Interviewer: The target is a glutaredoxin from Gammaproteobacteria: MTDSDNNNAPAAGIVMYESNWCGFCRAARRLLQSKGWEYESRMVDGDAALRSEMQERSGRTSVPQIFFGDQHIGGFDDMAALESDGELDDAYASIK

The starting binder is a nanobody: QLQLVESGGGLVQAGGSLRLSCTASGSAIAMGWFRQGPGKEREFVAYIIIKKGSTYYADSVKGRFTISRDNAKNTLYLQMNSLKSEDTAVYYCAAPIREDGILTVWGKGTRVTVSS

Predicted structure:
Amino acid sequence: MTDSDNNNAPAAGIVMYESNWCGFCRAARRLLQSKGWEYESRMVDGDAALRSEMQERSGRTSVPQIFFGDQHIGGFDDMAALESDGELDDAYASIK
Amino acid sequence: QLQLVESGGGLVQAGGSLRLSCTASGSAIAMGWFRQGPGKEREFVAYIIIKKGSTYYADSVKGRFTISRDNAKNTLYLQMNSLKSEDTAVYYCAAPIREDGILTVWGKGTRVTVSS
Repeated sequence: MTDSDNNNAPAAGIVMYESNWCGFCRAARRLLQSKGWEYESRMVDGDAALRSEMQERSGRTSVPQIFFGDQHIGGFDDMAALESDGELDDAYASIK
Repeated sequence: QLQLVESGGGLVQAGGSLRLSCTASGSAIAMGWFRQGPGKEREFVAYIIIKKGSTYYADSVKGRFTISRDNAKNTLYLQMNSLKSEDTAVYYCAAPIREDGILTVWGKGTRVTVSS
């Protein structure tokens, strides 16, 4: 948790766990890029520790898994649903 | 259960145009196109968020390809203009499934060959 994010909600704090074999991981990247939002990519291929980290944080076993700060957005379909409902920008603005 | 059926692939000369279709048997949050060229990994081409109508494209096709949807026919289209030899690929229609965010439904693919 960072106290400094309260007034400058942009940029840092997005993490996407992804894999090279993932169908919609690149689509998720495009959505984030279309918003101008940078993110940290965590490639889980061949990395048991990262895959365990993703599973512990998200409660899910699949990629992509996207986090805005501590908020678990979900997979691509979850992020696309928030965008479809006009809620994704507010989730981004709430990164703490 | 969602099923996706592509059509419209074929042989076309460089500089030409082709329109792919994908008919869906149900609803989805988003639908898109992917492609796999000879000796290459499958790559993202374009998708649309159905309800909002927002469209997104890979850089390699931006300005040349247009994704669209006919809601009455539940059909996704990919209009491909100014085709290049590097657009040669099997094109797949795909949609994410909302259940726990982990599954993708894929069509069987339709082949596009761009001759020089």

Where do they meet?

Designer: On a mostly helical surface, where the target's hydrophobic F24, A27, L31 and F76 are accompanied by basic R30 and acidic D77, D78, E83 and D85. Numbering is sequential along each chain, with no antibody scheme. All structures and binding outcomes here are computed predictions rather than measurements.

Interviewer: What does the binder edit I102→P do in the first round?

Designer: It is expected to help, and gives us the current lead. I102 only grazes target S62, and proline makes no lasting contact. Binder L103 now rests on S62, while binder R98 loses a backbone hydrogen bond to target D77. Proline may stiffen the loop, but the contacts don't clearly explain the gain.

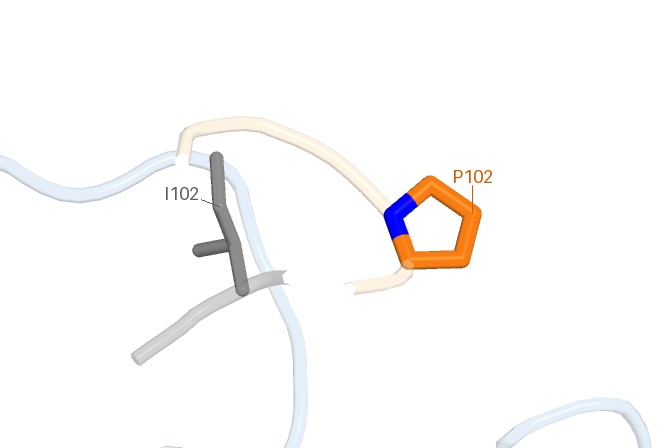
I102→P, with the old binder overlaid on the new pose, the old side chain gray and the new orange; target residues, blue in close-ups, are too distant to appear. Each close-up shows one of several predicted models, with close polar atoms joined by dashes; the text counts only contacts that most of the models share.

Interviewer: What about I29→R?

Designer: That is predicted to be strongly deleterious, so isoleucine stays. I29 lies against target A80 and A81, whereas the arginine variant has no reliable pose. A long, charged side chain probably suits those small, nonpolar residues poorly.

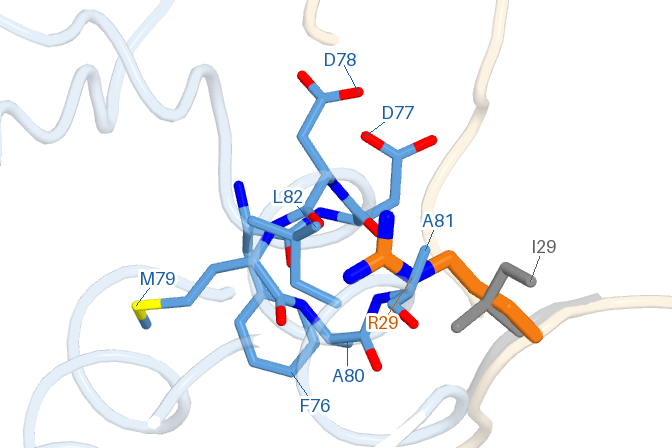
I29→R overlaid on the earlier pose, with target F76 through L82.

Interviewer: And P96→S?

Designer: It is expected to hurt badly and is dropped. Proline touches target F24, F76 and D77; with serine, the binder cannot be placed confidently. A small polar group may offer those aromatic rings too little to pack against.

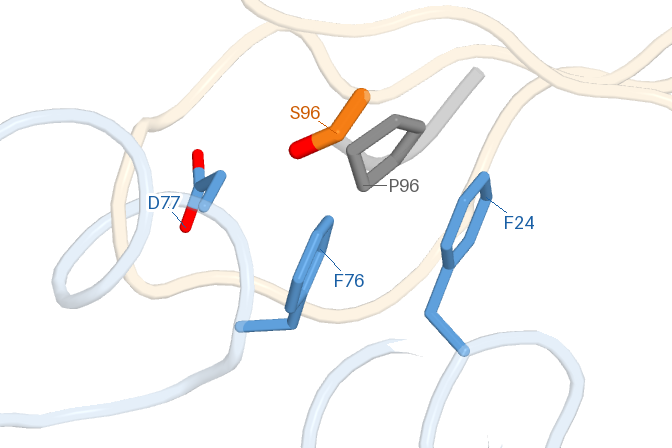
P96→S overlaid on the earlier pose, with target F24, F76 and D77.

Interviewer: How does P96→I fare?

Designer: This edit is predicted to be highly beneficial and is kept. Isoleucine retains target F76 and D77 but leaves F24, and the pose shifts. Binder F44 gains target G23, binder P102 reaches target D77, and binder R98 forms a salt bridge with target D85. Binder I29, A94 and L103 lose target A80, F24 and S62, respectively. A larger hydrophobic side chain may seat the loop better.

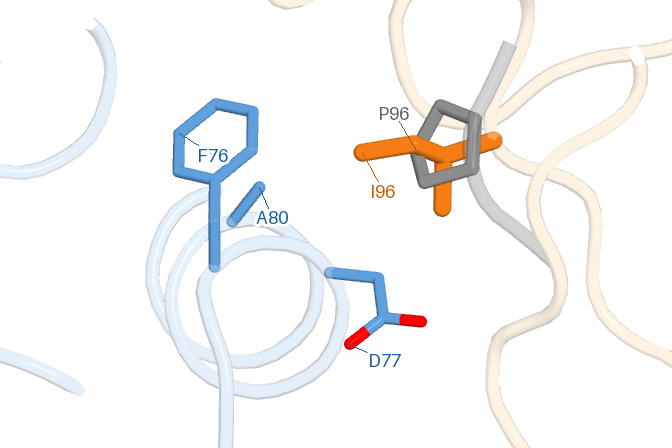
P96→I, with the old binder overlaid on the new pose beside target F76, D77 and A80.

Interviewer: What happens with E99→A?

Designer: It is expected to help, and joins the current lead. Neither side chain touches the target steadily, so contacts don't explain it. Removing a negative charge might ease the approach to an acidic surface.

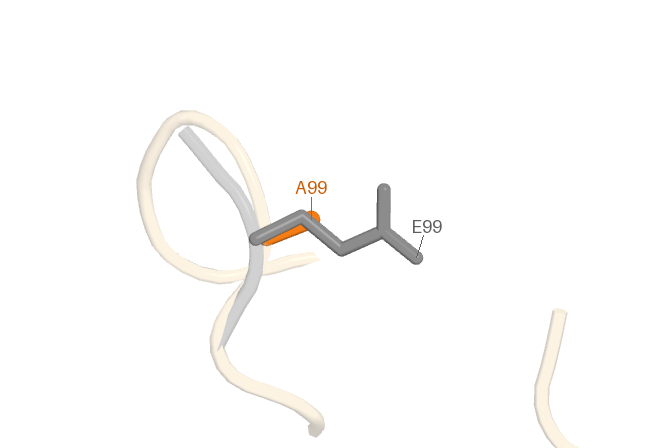
E99→A, with no target residue near enough to draw.

Interviewer: And A30→L, D100→G and L103→K together?

Designer: The combination is predicted to be beneficial, and all three carry forward. Binder L30 packs against target F76, where alanine had no stable contact. Position 100 has no steady partner before or after, and K103 loses leucine's faint touch on target D77. Added packing and a more positive loop are both plausible reasons, but no single edit can take the credit.

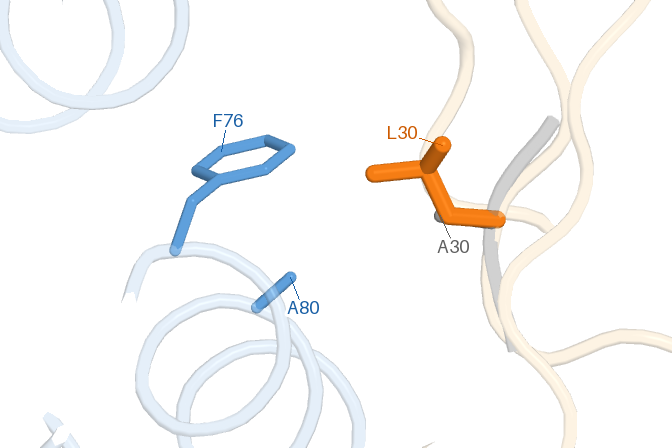
A30→L with target F76 and A80.

Interviewer: What does K51→R do?

Designer: It is predicted to be neutral, leaving the current lead unchanged. Lysine here just brushes target S84, while arginine forms a salt bridge with target D85. The cost of pulling charges away from water may cancel that attraction.

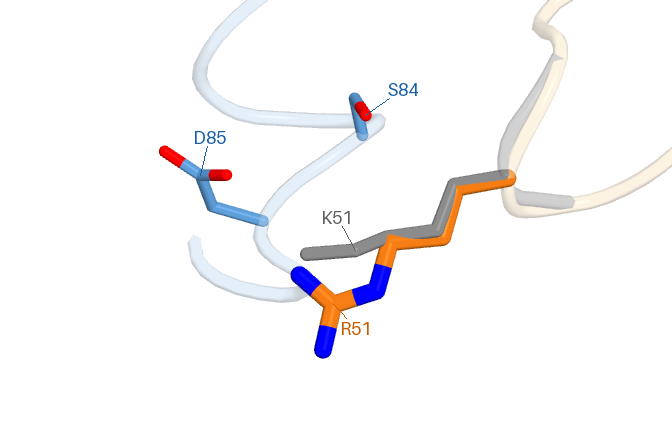
K51→R with target S84 and D85.

Interviewer: How about Y56→L?

Designer: Leucine is expected to hurt and is not adopted. Tyrosine spans target R30, L31 and S34, but leucine reaches only R30. Binder F44 also loses target G23. The broad ring seems to cover this stretch of helix better.

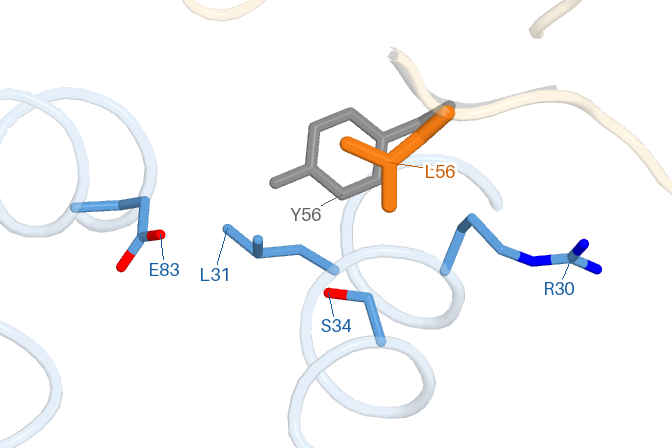
Y56→L with target R30, L31, S34 and E83.

Interviewer: And Y47→L?

Designer: The edit is predicted to be severely deleterious, so Y47 remains. Tyrosine packs against target A27 and F76 and hydrogen-bonds to the A27 backbone. Leucine keeps only F76, and binder K52 ends up near the similarly charged target K35. Losing both kinds of contact with A27 probably matters.

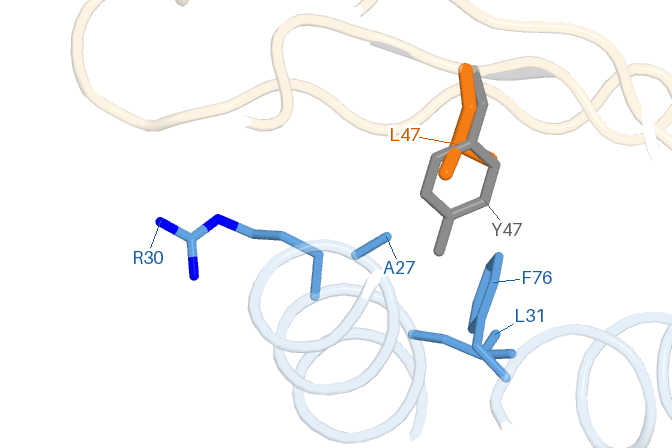
Y47→L with target A27, R30, L31 and F76.

Interviewer: What comes of I49→S?

Designer: It is expected to hurt greatly and is discarded. Isoleucine rests against target E83 and S84, while serine holds no steady contact, and binder K52 again approaches target K35. Even polar residues offer carbon surfaces for packing, which serine is probably too short to reach.

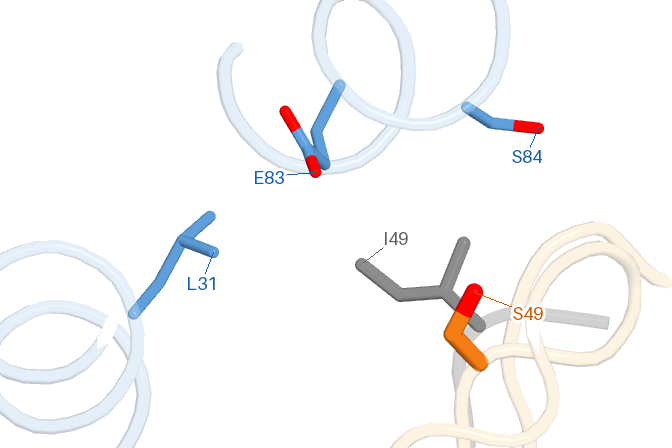
I49→S with target L31, E83 and S84.

Interviewer: What about T104→E?

Designer: Glutamate is predicted to be deleterious, so threonine stays. Both touch target F24, though binder F44 loses target G23 in the variant. A negative charge may be unwelcome beside an aromatic ring in an already acidic site.

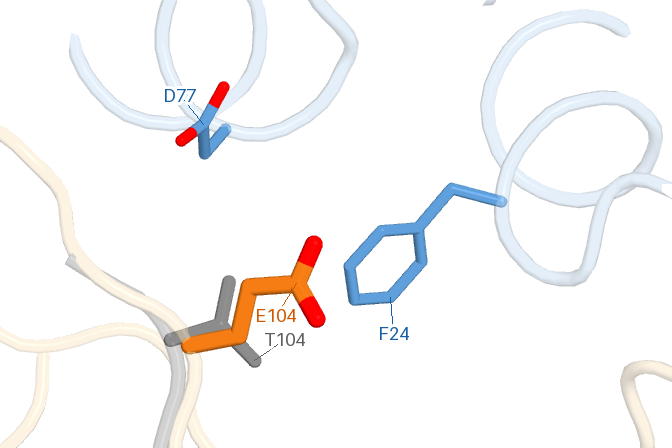
T104→E with target F24 and D77.

Interviewer: How does the round with Y47→H go?

Designer: Histidine is expected to hurt a great deal, and the current lead stands. It preserves packing with target A27 and F76 but loses the hydrogen bond to the A27 backbone. Leucine loses that bond too, which suggests that tyrosine's hydroxyl matters, although both edits also shrink the side chain.

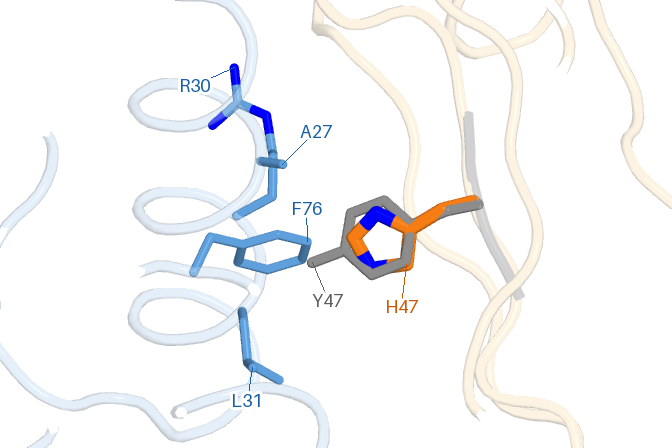
Y47→H with target A27, R30, L31 and F76.

Interviewer: And Y56→A, I96→E and R98→H in one round?

Designer: Together they are predicted to be strongly deleterious, and none is kept. In the current lead, Y56 covers target R30, L31 and S34, I96 meets target F76 and D77, and R98 pairs with target D85. The variant has no dependable pose. Glutamate near D77 could be repelled, but the three effects cannot be separated.

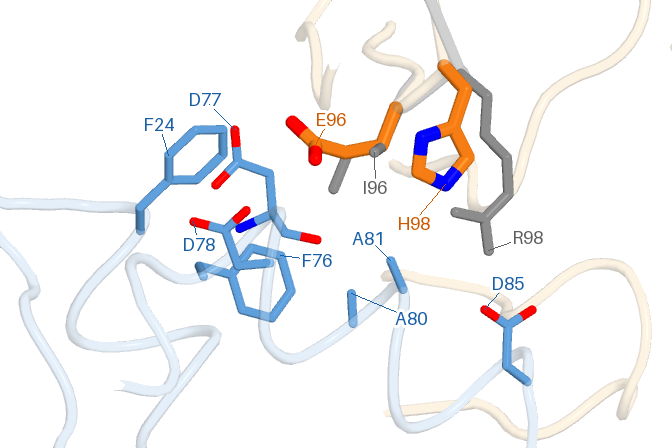
I96→E and R98→H overlaid on the earlier pose, with target residues including F76, D77 and D85.

Interviewer: What does Y56→P do?

Designer: It is expected to hurt and is set aside. Proline keeps target R30 but gives up L31 and S34, and binder K52 loses its salt bridge to target E83. As with leucine, reduced coverage is a likely cause.

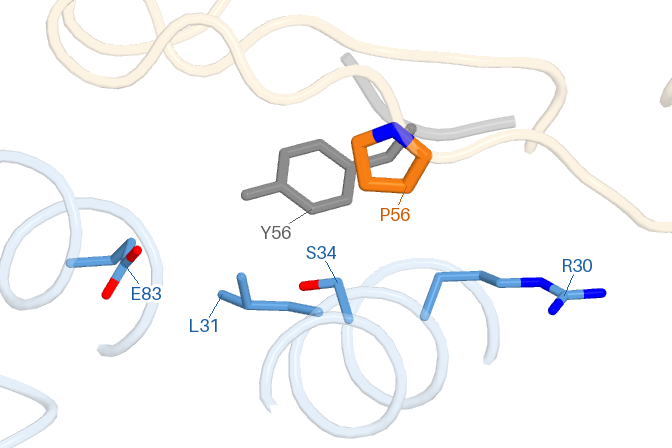
Y56→P with target R30, L31, S34 and E83.

Interviewer: And Y56→F?

Designer: Phenylalanine is predicted to be neutral, so the current lead keeps tyrosine. Both rings contact target R30, L31 and S34, suggesting that the hydroxyl is dispensable here.

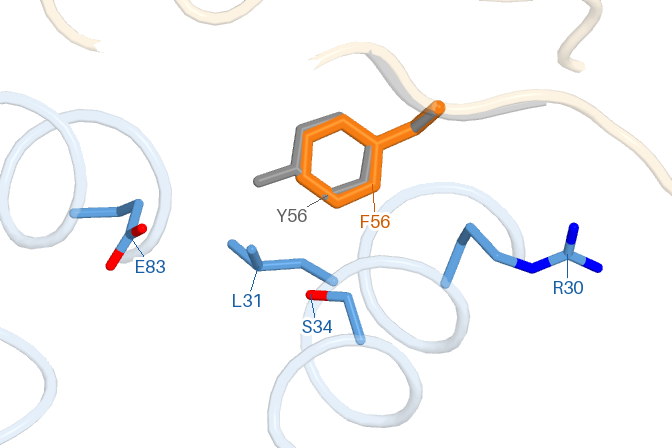
Y56→F with target R30, L31, S34 and E83.

Interviewer: What about Y56→R?

Designer: That edit is predicted to be deleterious and is left out. Arginine retains target R30, L31 and S34 and adds a hydrogen bond to S34, while binder P102 gains target D78, so the contacts alone don't explain it. Across the single edits at position 56, an aromatic ring appears to be what counts. Arginine's charge may also sit poorly beside target R30.

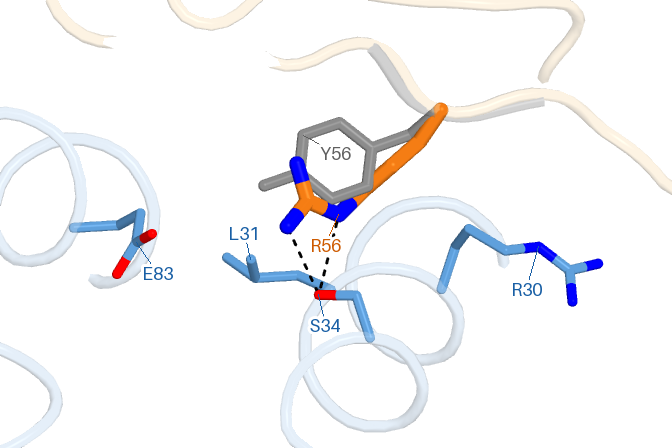
Y56→R with target R30, L31, S34 and E83.

Interviewer: Which design comes out best overall?

Designer: The one carrying A30→L, P96→I, E99→A, D100→G, I102→P and L103→K: QLQLVESGGGLVQAGGSLRLSCTASGSAILMGWFRQGPGKEREFVAYIIIKKGSTYYADSVKGRFTISRDNAKNTLYLQMNSLKSEDTAVYYCAAIIRAGGPKTVWGKGTRVTVSS

Together these edits are predicted to be highly beneficial relative to the start, and the interface is modelled with confidence.

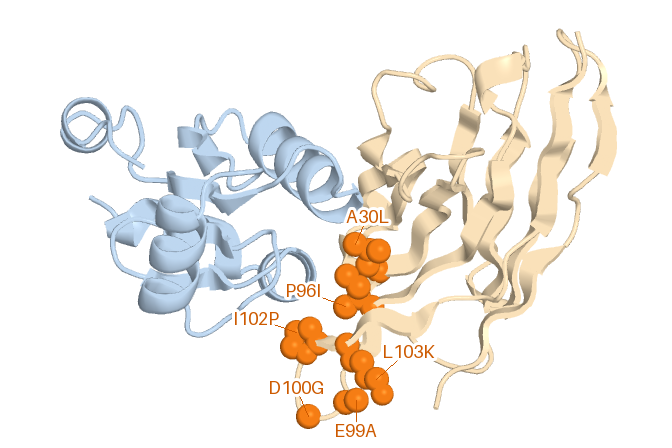
The whole final complex, with the target pale blue, the binder pale orange and side chains that differ from the start as orange spheres.

Interviewer: So what does this target want from a binder?

Designer: The predictions favor hydrophobic cover for its aromatic residues. Binder I96, L30 and Y47 gather around target F76, while binder F34, T104 and W106 meet target F24. The strongest preferences are for isoleucine at binder position 96, tyrosine at 47 to reach the target's A27 backbone, and nonpolar bulk at 29 and 49. At 56, either tyrosine or phenylalanine serves.

Binder K52, D59 and R98 form modelled salt bridges with target E83, R30 and D85, respectively, though another bridge from position 51 brings no predicted gain. The predictions also favor alanine over glutamate at binder position 99. They argue against serine at 49 or 96, arginine at 29, glutamate at 104, leucine or histidine at 47, and giving up the aromatic ring at 56.